Designing a minibinder against an ABM domain-containing protein

The target is an ABM domain-containing protein from Actinomycetota.

Target sequence: MPTVMRMRWSGLTPDQYEEARQIVNWEGDTPNGARFHIAWFEGNDLRVVDLWDSPEDFQAFVNDRLNPGVQQVGIEGEPEVEMSDAHAVFAPAYEGSAA

Starting binder sequence: NNYWFQFRMLITMANFILRSDDVDDKFVDDILAQIAELIRRLRSADDADDPEIQEMLDQLADRYNKLLAYRRRSRRRRRRRRSSRRRSRRR

This is the structural model for those sequences.
Amino acid sequence: MPTVMRMRWSGLTPDQYEEARQIVNWEGDTPNGARFHIAWFEGNDLRVVDLWDSPEDFQAFVNDRLNPGVQQVGIEGEPEVEMSDAHAVFAPAYEGSAA
Amino acid sequence: NNYWFQFRMLITMANFILRSDDVDDKFVDDILAQIAELIRRLRSADDADDPEIQEMLDQLADRYNKLLAYRRRSRRRRRRRRSSRRRSRRR
């Protein structure tokens, strides 16, 4: 079941996000089942919306790669996270990696 | 080390499973195993007696027990469905 993951991380900075992105490298070594990732800042809060092929795929990424990356960067606290079944997915014209 | 991220992820996954009817047994078993491991780590921590760590342990134990009950209900449903199919096929 495709899954929507929503996350809010209070106090996570743009520098910390960039460090995590570099260390975990989800753009260069795309996790199995990852389909969509949007991240933005609202004041001092990071907001994330992801689409995954399954909650199992997301959980595997968290366990194997994201949690170790969070520890390595030294990110403190906990996010607010919500998982939902995707009732419908419409993703027109999604560009792949540039050649 | 920061246990809070892993704690929140496991609680979130447990809550997601508990409101779902169609979760694969392997996924439930994987989450049970990860909760059990975090419990072991928290109990072994130097700060295990801190009120915050005790609260994490309480919530993890609660979700662990609920997931065990969920797994038992899920297995009973599949056994009942298999039994019904066998009786229907024997007509």
């Amino acid at each position: 079941m495709p899954t929507v993951m929503r996350m809010r991380w209070s106090g996570l900075t743009p520098d910390q996000y960039e460090e995590a992105r570099q260390i975990v490298n989800w753009e260069g070594d795309t996790p199995n089942g990852a389909r969509f990732h949007i991240a933005w800042f609202e004041g001092n809060d990071l907001r994330v919306v992801d689409l995954w092929d399954s909650p199992e795929d997301f959980q595997a990424f968290v366990n194997d790669r994201l949690n170790p990356g969070v520890q390595q960067v030294g990110i403190e606290g906990e996010p607010e996270v919500e998982m939902s079944d995707a009732h419908a997915v419409f993703a027109p014209a999604y560009e792949g990696s540039a050649a | 080390n920061n246990y809070w991220f892993q704690f929140r992820m496991l609680i979130t996954m447990a809550n997601f499973i508990l409101r779902s009817d169609d979760v694969d047994d392997k996924f439930v078993d994987d989450i049970l195993a990860q909760i059990a491991e975090l419990i072991r780590r928290l109990r072994s921590a130097d700060d295990a007696d801190d009120p915050e760590i005790q609260e994490m342990l309480d919530q993890l134990a609660d979700r662990y027990n609920k997931l065990l009950a969920y797994r038992r209900r899920s297995r009973r449903r599949r056994r009942r469905r298999r039994s019904s199919r066998r009786r229907s096929r024997r007509r």

All structures and outcomes here come from computer prediction, not measurement, and real binding may differ.

Q: Categorise the binder mutant with arginine in place of Met9 and alanine in place of Gln34: is it affinity-enhancing, affinity-reducing or affinity-neutral?

A: Strongly affinity-reducing, by prediction, with no reliable bound structure. Met9, on the binder's first helix, rests against target Phe58, Val62 and Val81, a greasy patch that probably suits a charge poorly. Alanine, on the second helix, also cannot make Gln34's hydrogen bond to target Gln59. The starting design remains the baseline.

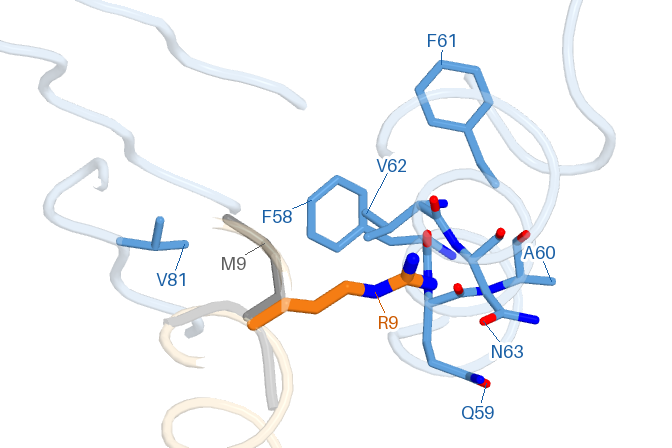
Arginine in place of Met9, overlaid on the baseline pose near target Phe58, Val62 and Val81, with the old side chain gray, the new one orange and target residues blue. Dashes in these pictures mark polar contacts in a single prediction; the discussion ignores those that don't recur across predictions.

Q: How would proline in place of Arg8 and isoleucine in place of Met9 change the interaction?

A: They are predicted to weaken it. Proline still touches target Glu78 and Pro79, but loses the salt bridge to Glu78 and may strain the first helix. Ile9 here reaches only target Val62. The baseline stays.

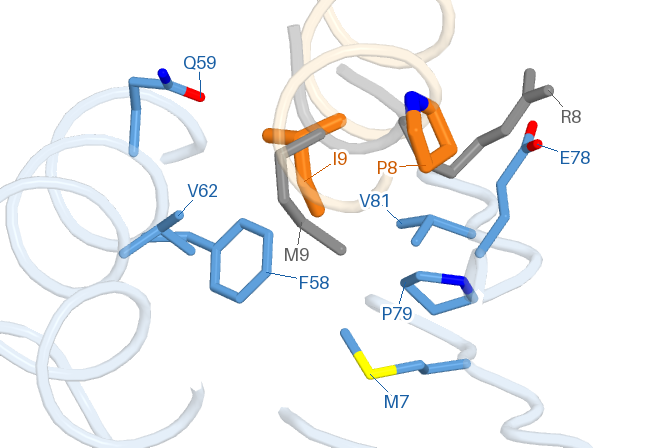
Proline in place of Arg8 and isoleucine in place of Met9, near target Val62, Glu78 and Pro79.

Q: What do glutamine in place of Asn1 and valine in place of Phe5 do to affinity?

A: They lower predicted affinity sharply, and no convincing complex emerges. Asn1 only grazes target Gln71, whereas Phe5, on the first helix, nestles among target Trp9, Val62, Leu66, Asn67, Val70 and Pro79. Valine is probably too small for that pocket.

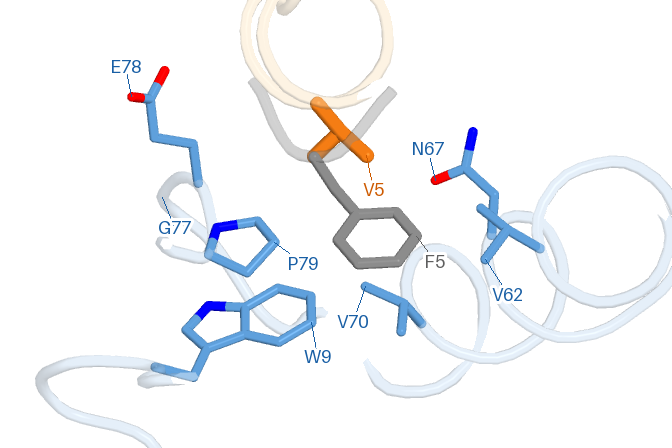
Valine in place of Phe5, near target Trp9, Val62, Val70 and Pro79.

Q: Categorise methionine in place of Phe5 with histidine in place of Phe16.

A: Strongly affinity-reducing in the model, which cannot place the binder reliably. Methionine lacks Phe5's broad, flat ring. Histidine is more polar than Phe16, which lies farther along the helix against target Pro55, Met83 and Ser84. Either could be responsible.

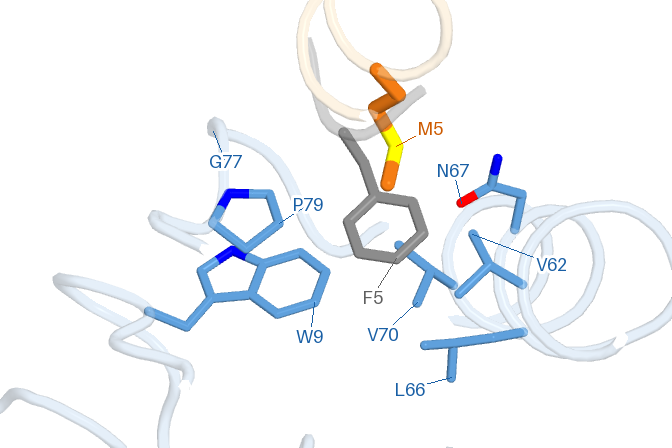
Methionine in place of Phe5, near target Trp9, Leu66 and Val70.

Q: How would glycine in place of Trp4 and asparagine in place of Gln34 change the interaction?

A: They are expected to strengthen it, and this mutant becomes the baseline. The replaced positions actually lose contact: Trp4's packing on target Gly77 and Glu78 fades, as does Gln34's hold on target Gln59 and Asn63. However, binder Thr12, Met13 and Phe16 newly reach target Met83, Val62 and Asp85, respectively. Perhaps less bulk lets the first helix settle better.

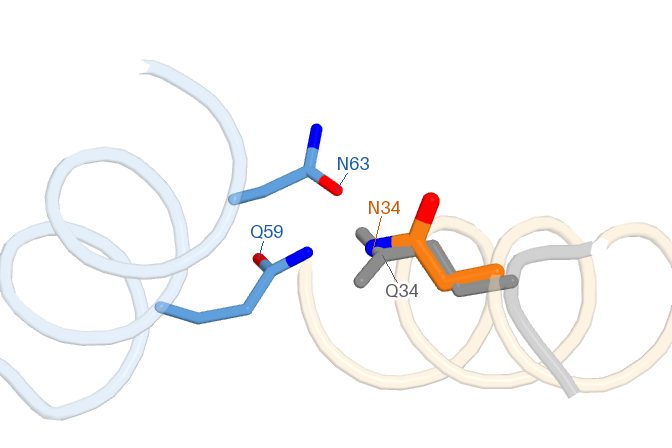
Asparagine in place of Gln34, near target Gln59 and Asn63.

Q: What do asparagine in place of Met9 and glutamine in place of Phe27 do to affinity?

A: Predicted affinity falls steeply, leaving no dependable pose. Both swap a nonpolar side chain for an amide, which probably serves poorly in Met9's greasy patch or where Phe27, on the second helix, covers target Pro55, Glu56 and Gln59.

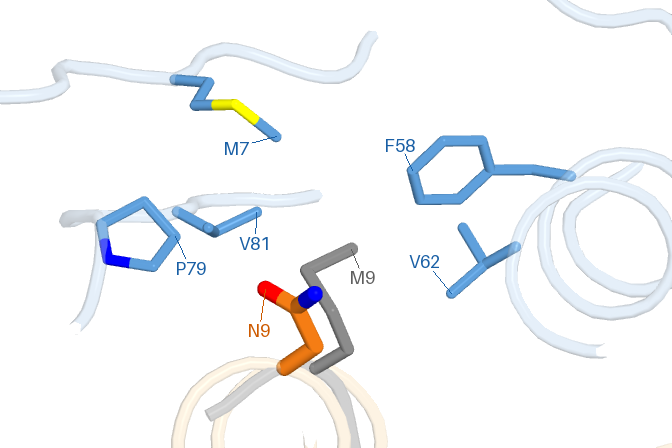
Asparagine in place of Met9, overlaid on the baseline pose near target Phe58, Val62 and Val81.

Q: Categorise tyrosine in place of Arg8 with asparagine in place of Arg19.

A: Strongly affinity-reducing, as computed. Tyr8 spreads along target Glu78 through Val81 and hydrogen-bonds to the backbone there, but gives up the salt bridge. Asn19, on the first helix, loses arginine's hydrogen bond to the target's Met83 backbone, and the new contacts of binder Thr12 and Phe16 disappear. A better-connected side chain need not make a better design.

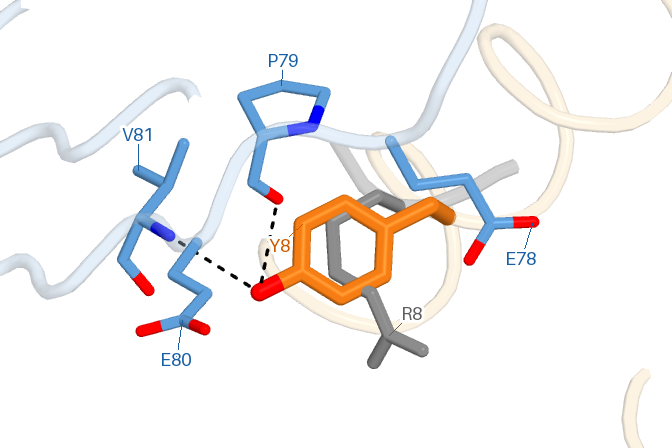
Tyrosine in place of Arg8, beside target Glu78, Pro79, Glu80 and Val81.

Q: How would tyrosine in place of Gly4 and glutamine in place of Asn34 change the interaction?

A: The model expects them to weaken it. Gln34 regains its hydrogen bond to target Gln59, but Tyr4 hardly meets the target, and binder Met13 loses target Val62. This roughly reverses the earlier gain, suggesting that smaller residues suit at least one of these positions.

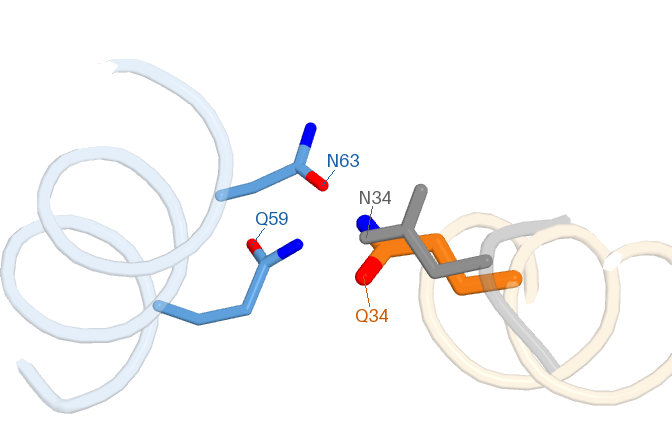
Glutamine in place of Asn34, near target Gln59 and Asn63.

Q: What do tryptophan in place of Arg8 and arginine in place of Phe16 do to affinity?

A: They lower it greatly in the prediction, with no trustworthy docking. Tryptophan cannot form a salt bridge with target Glu78. Arg16 might pair with target Asp85, but it removes the ring lying on target Pro55 and Met83.

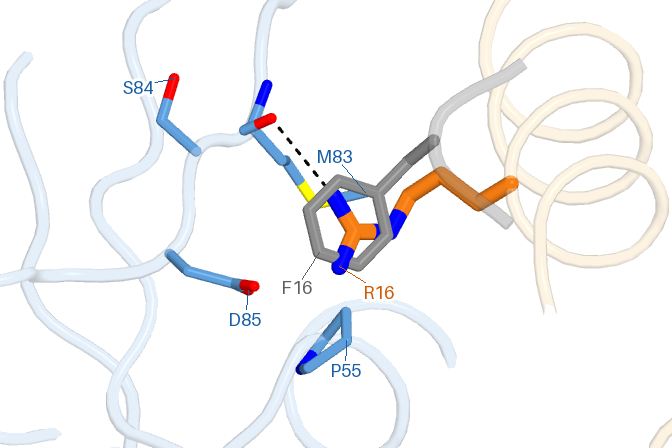
Arginine in place of Phe16, near target Pro55, Met83 and Asp85.

Q: Categorise methionine in place of Gln6 with tyrosine in place of Phe16.

A: Affinity-enhancing, by prediction, so both enter the baseline. On the first helix, Gln6 only brushes target Asn67, whereas methionine packs against it and Val62. Tyr16 keeps a ring on target Pro55 and Met83 and adds a hydrogen bond to Asp85. Both plausibly help, though neither is tested alone.

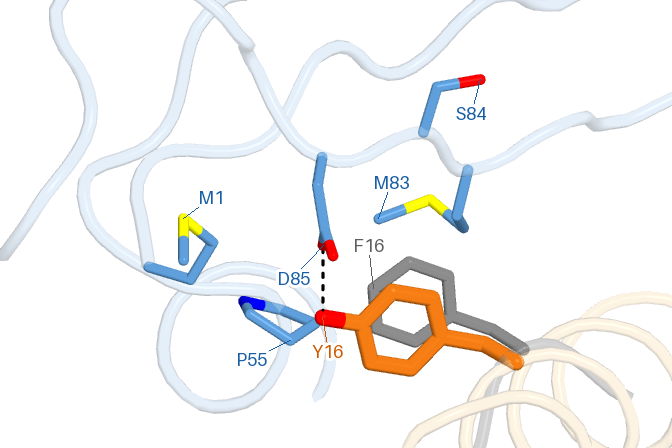
Tyrosine in place of Phe16, near target Pro55, Met83 and Asp85.

Q: How would tyrosine in place of Arg8 and phenylalanine in place of Met9 change the interaction?

A: They would weaken it greatly, the model suggests. Tyr8 again forfeits the salt bridge. Phe9 touches target Phe58, Gln59 and Val62 but misses Val81, while binder Met13 loses target Phe58. The rigid ring may crowd this patch.

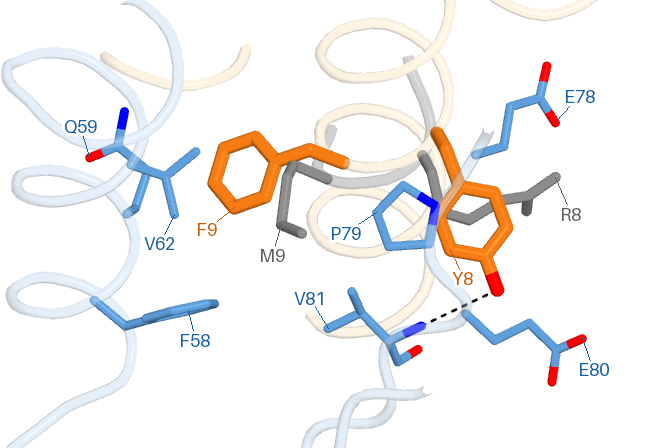
Tyrosine in place of Arg8 and phenylalanine in place of Met9, near target Phe58, Val62, Glu78 and Val81.

Q: What do asparagine in place of Phe5 and valine in place of Phe27 do to affinity?

A: Computed affinity drops heavily, and the pose becomes uncertain. Small, polar asparagine is unlikely to fill the pocket by target Trp9, and valine offers less surface to target Pro55 and Glu56.

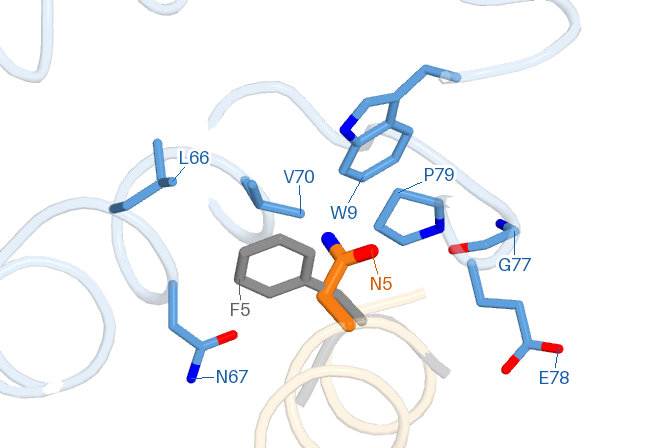
Asparagine in place of Phe5, overlaid on the baseline pose near target Trp9, Leu66 and Val70.

Q: Categorise asparagine in place of Arg8 with aspartate in place of Asn34.

A: Affinity-reducing, in the prediction. Asn8 hydrogen-bonds to the target's Pro79 backbone, and Asp34 to target Asn63. But the salt bridge is gone, and Glu52, on the binder's third helix, now sits near target Glu78, where like charges probably repel.

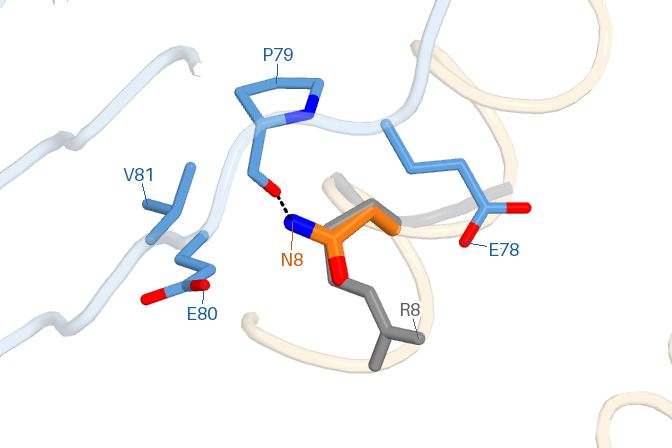
Asparagine in place of Arg8, near target Glu78 and Pro79.

Q: How would serine in place of Thr12 and tyrosine in place of Arg19 change the interaction?

A: They are predicted to weaken it. Ser12 stays against target Val81 and adds a hydrogen bond to its backbone, but lacks threonine's methyl group. Tyr19 makes no lasting contact, giving up the bond to target Met83. The contacts do not settle which matters more.

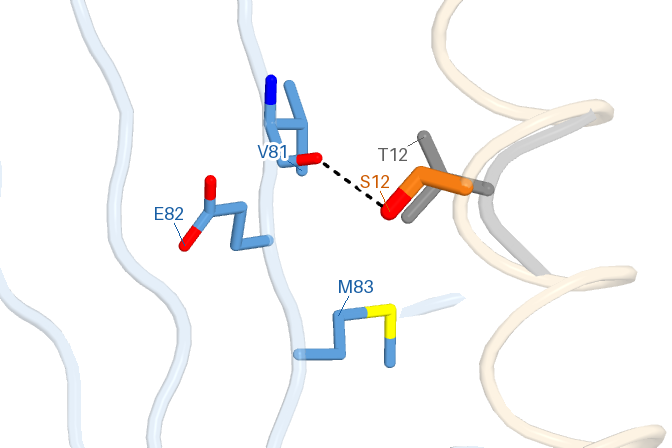
Serine in place of Thr12, near target Val81, Glu82 and Met83.

Q: What do glutamate in place of Met9 and leucine in place of Ile31 do to affinity?

A: They cut predicted affinity severely, with no credible complex. Leucine is a mild change where the second helix meets target Gln59. The likelier cause is burying a charge against target Phe58, Val62 and Val81.

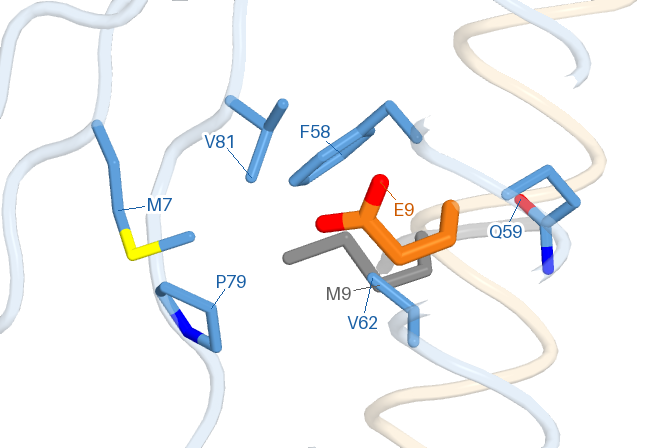
Glutamate in place of Met9, near target Phe58, Val62 and Val81.

Q: Categorise glutamine in place of Met13 with arginine in place of Glu52.

A: Affinity-enhancing, as modelled, and both are carried forward. Gln13 gives up methionine's packing on target Pro55 and Phe58, but hydrogen-bonds to the Pro55 backbone and Gln59 while still touching Met83. A polar group probably works here because it finds partners. Arg52 forms a salt bridge with target Glu78, where Glu52 had no steady contact.

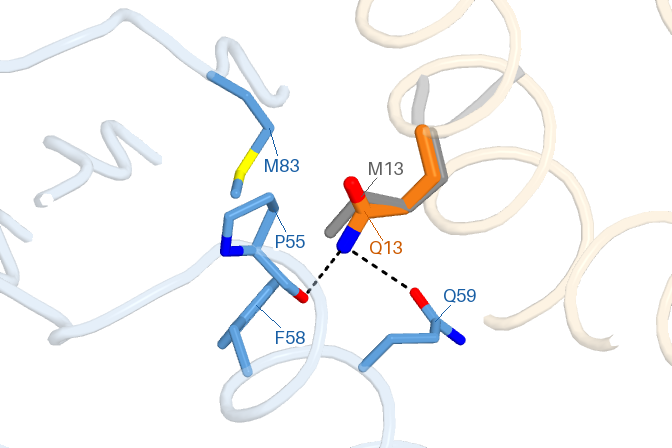
Glutamine in place of Met13, near target Pro55, Gln59 and Met83.

Q: How would isoleucine in place of Met9 and tryptophan in place of Arg19 change the interaction?

A: They likely wouldn't change it, by prediction, so the baseline stays. This time Ile9 covers the same target residues as methionine. Trp19 loses the bond to target Met83, and binder Arg8 loses its salt bridge, perhaps cushioned by Arg52. This hints that the earlier losses involving Ile9 or position 19 owe more to the accompanying replacements.

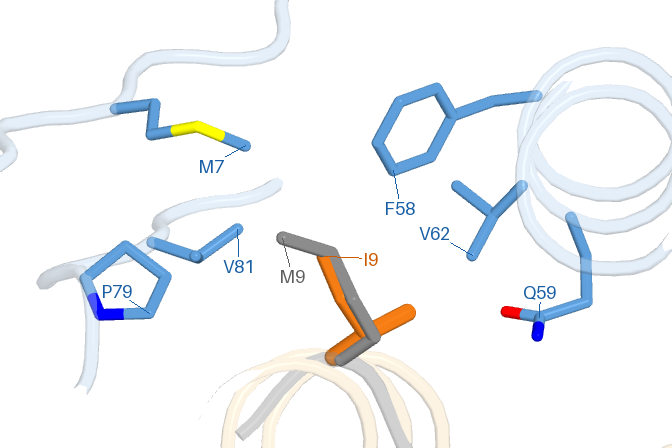
Isoleucine in place of Met9, near target Phe58, Val62 and Val81.

Q: What do arginine in place of Phe5 and glutamine in place of Tyr16 do to affinity?

A: They lower expected affinity drastically, and the model finds no secure pose. Arginine brings charge to the largely nonpolar pocket by target Trp9, while glutamine removes the ring against target Pro55 and Met83.

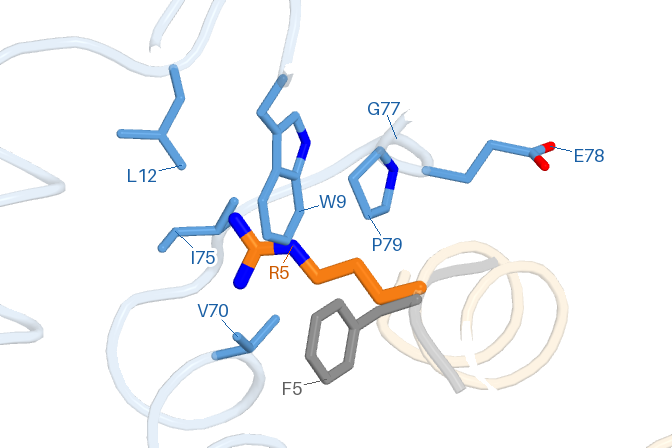
Arginine in place of Phe5, overlaid on the baseline pose near target Trp9, Val70 and Pro79.

The best design is the baseline carrying Gly4, Met6, Gln13, Tyr16, Asn34 and Arg52. It is predicted to bind far better than the starting design, with a confidently modelled interface.

Final binder sequence: NNYGFMFRMLITQANYILRSDDVDDKFVDDILANIAELIRRLRSADDADDPRIQEMLDQLADRYNKLLAYRRRSRRRRRRRRSSRRRSRRR

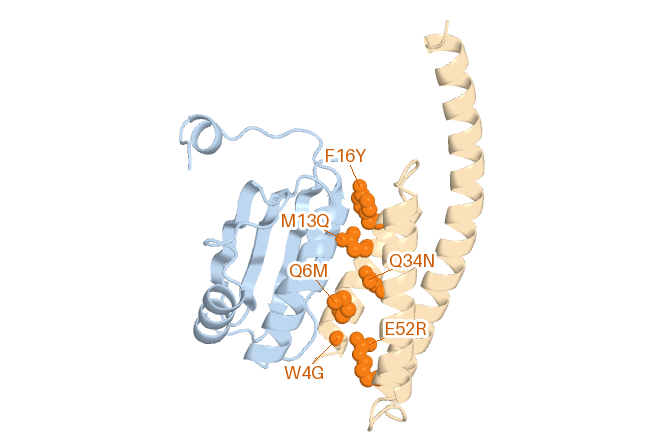
The final complex, with the target pale blue, the binder pale orange and side chains that differ from the start as orange spheres.

What does this target want from a binder? The predictions favor a first helix anchored by Phe5 in the pocket around target Trp9, Leu66 and Val70, and by methionine or isoleucine at position 9 against target Phe58, Val62 and Val81. Binder Met6 and Thr12 extend the packing, and Tyr16 supplies both a ring for target Pro55 and Met83 and a hydroxyl for Asp85.

Around this core, they favor binder Gln13 bonding to target Pro55 and Gln59, arginines at positions 8 and 52 facing target Glu78, and Phe27 over target Pro55 and Glu56. Small residues do well together at binder positions 4 and 34, while Arg19 appears dispensable.

They disfavor replacing Phe5, putting polar, charged or aromatic residues at position 9, losing the six-membered ring at position 16, and leaving negative charge near target Glu78. Because every mutant pairs its replacements, each single-position preference remains an inference.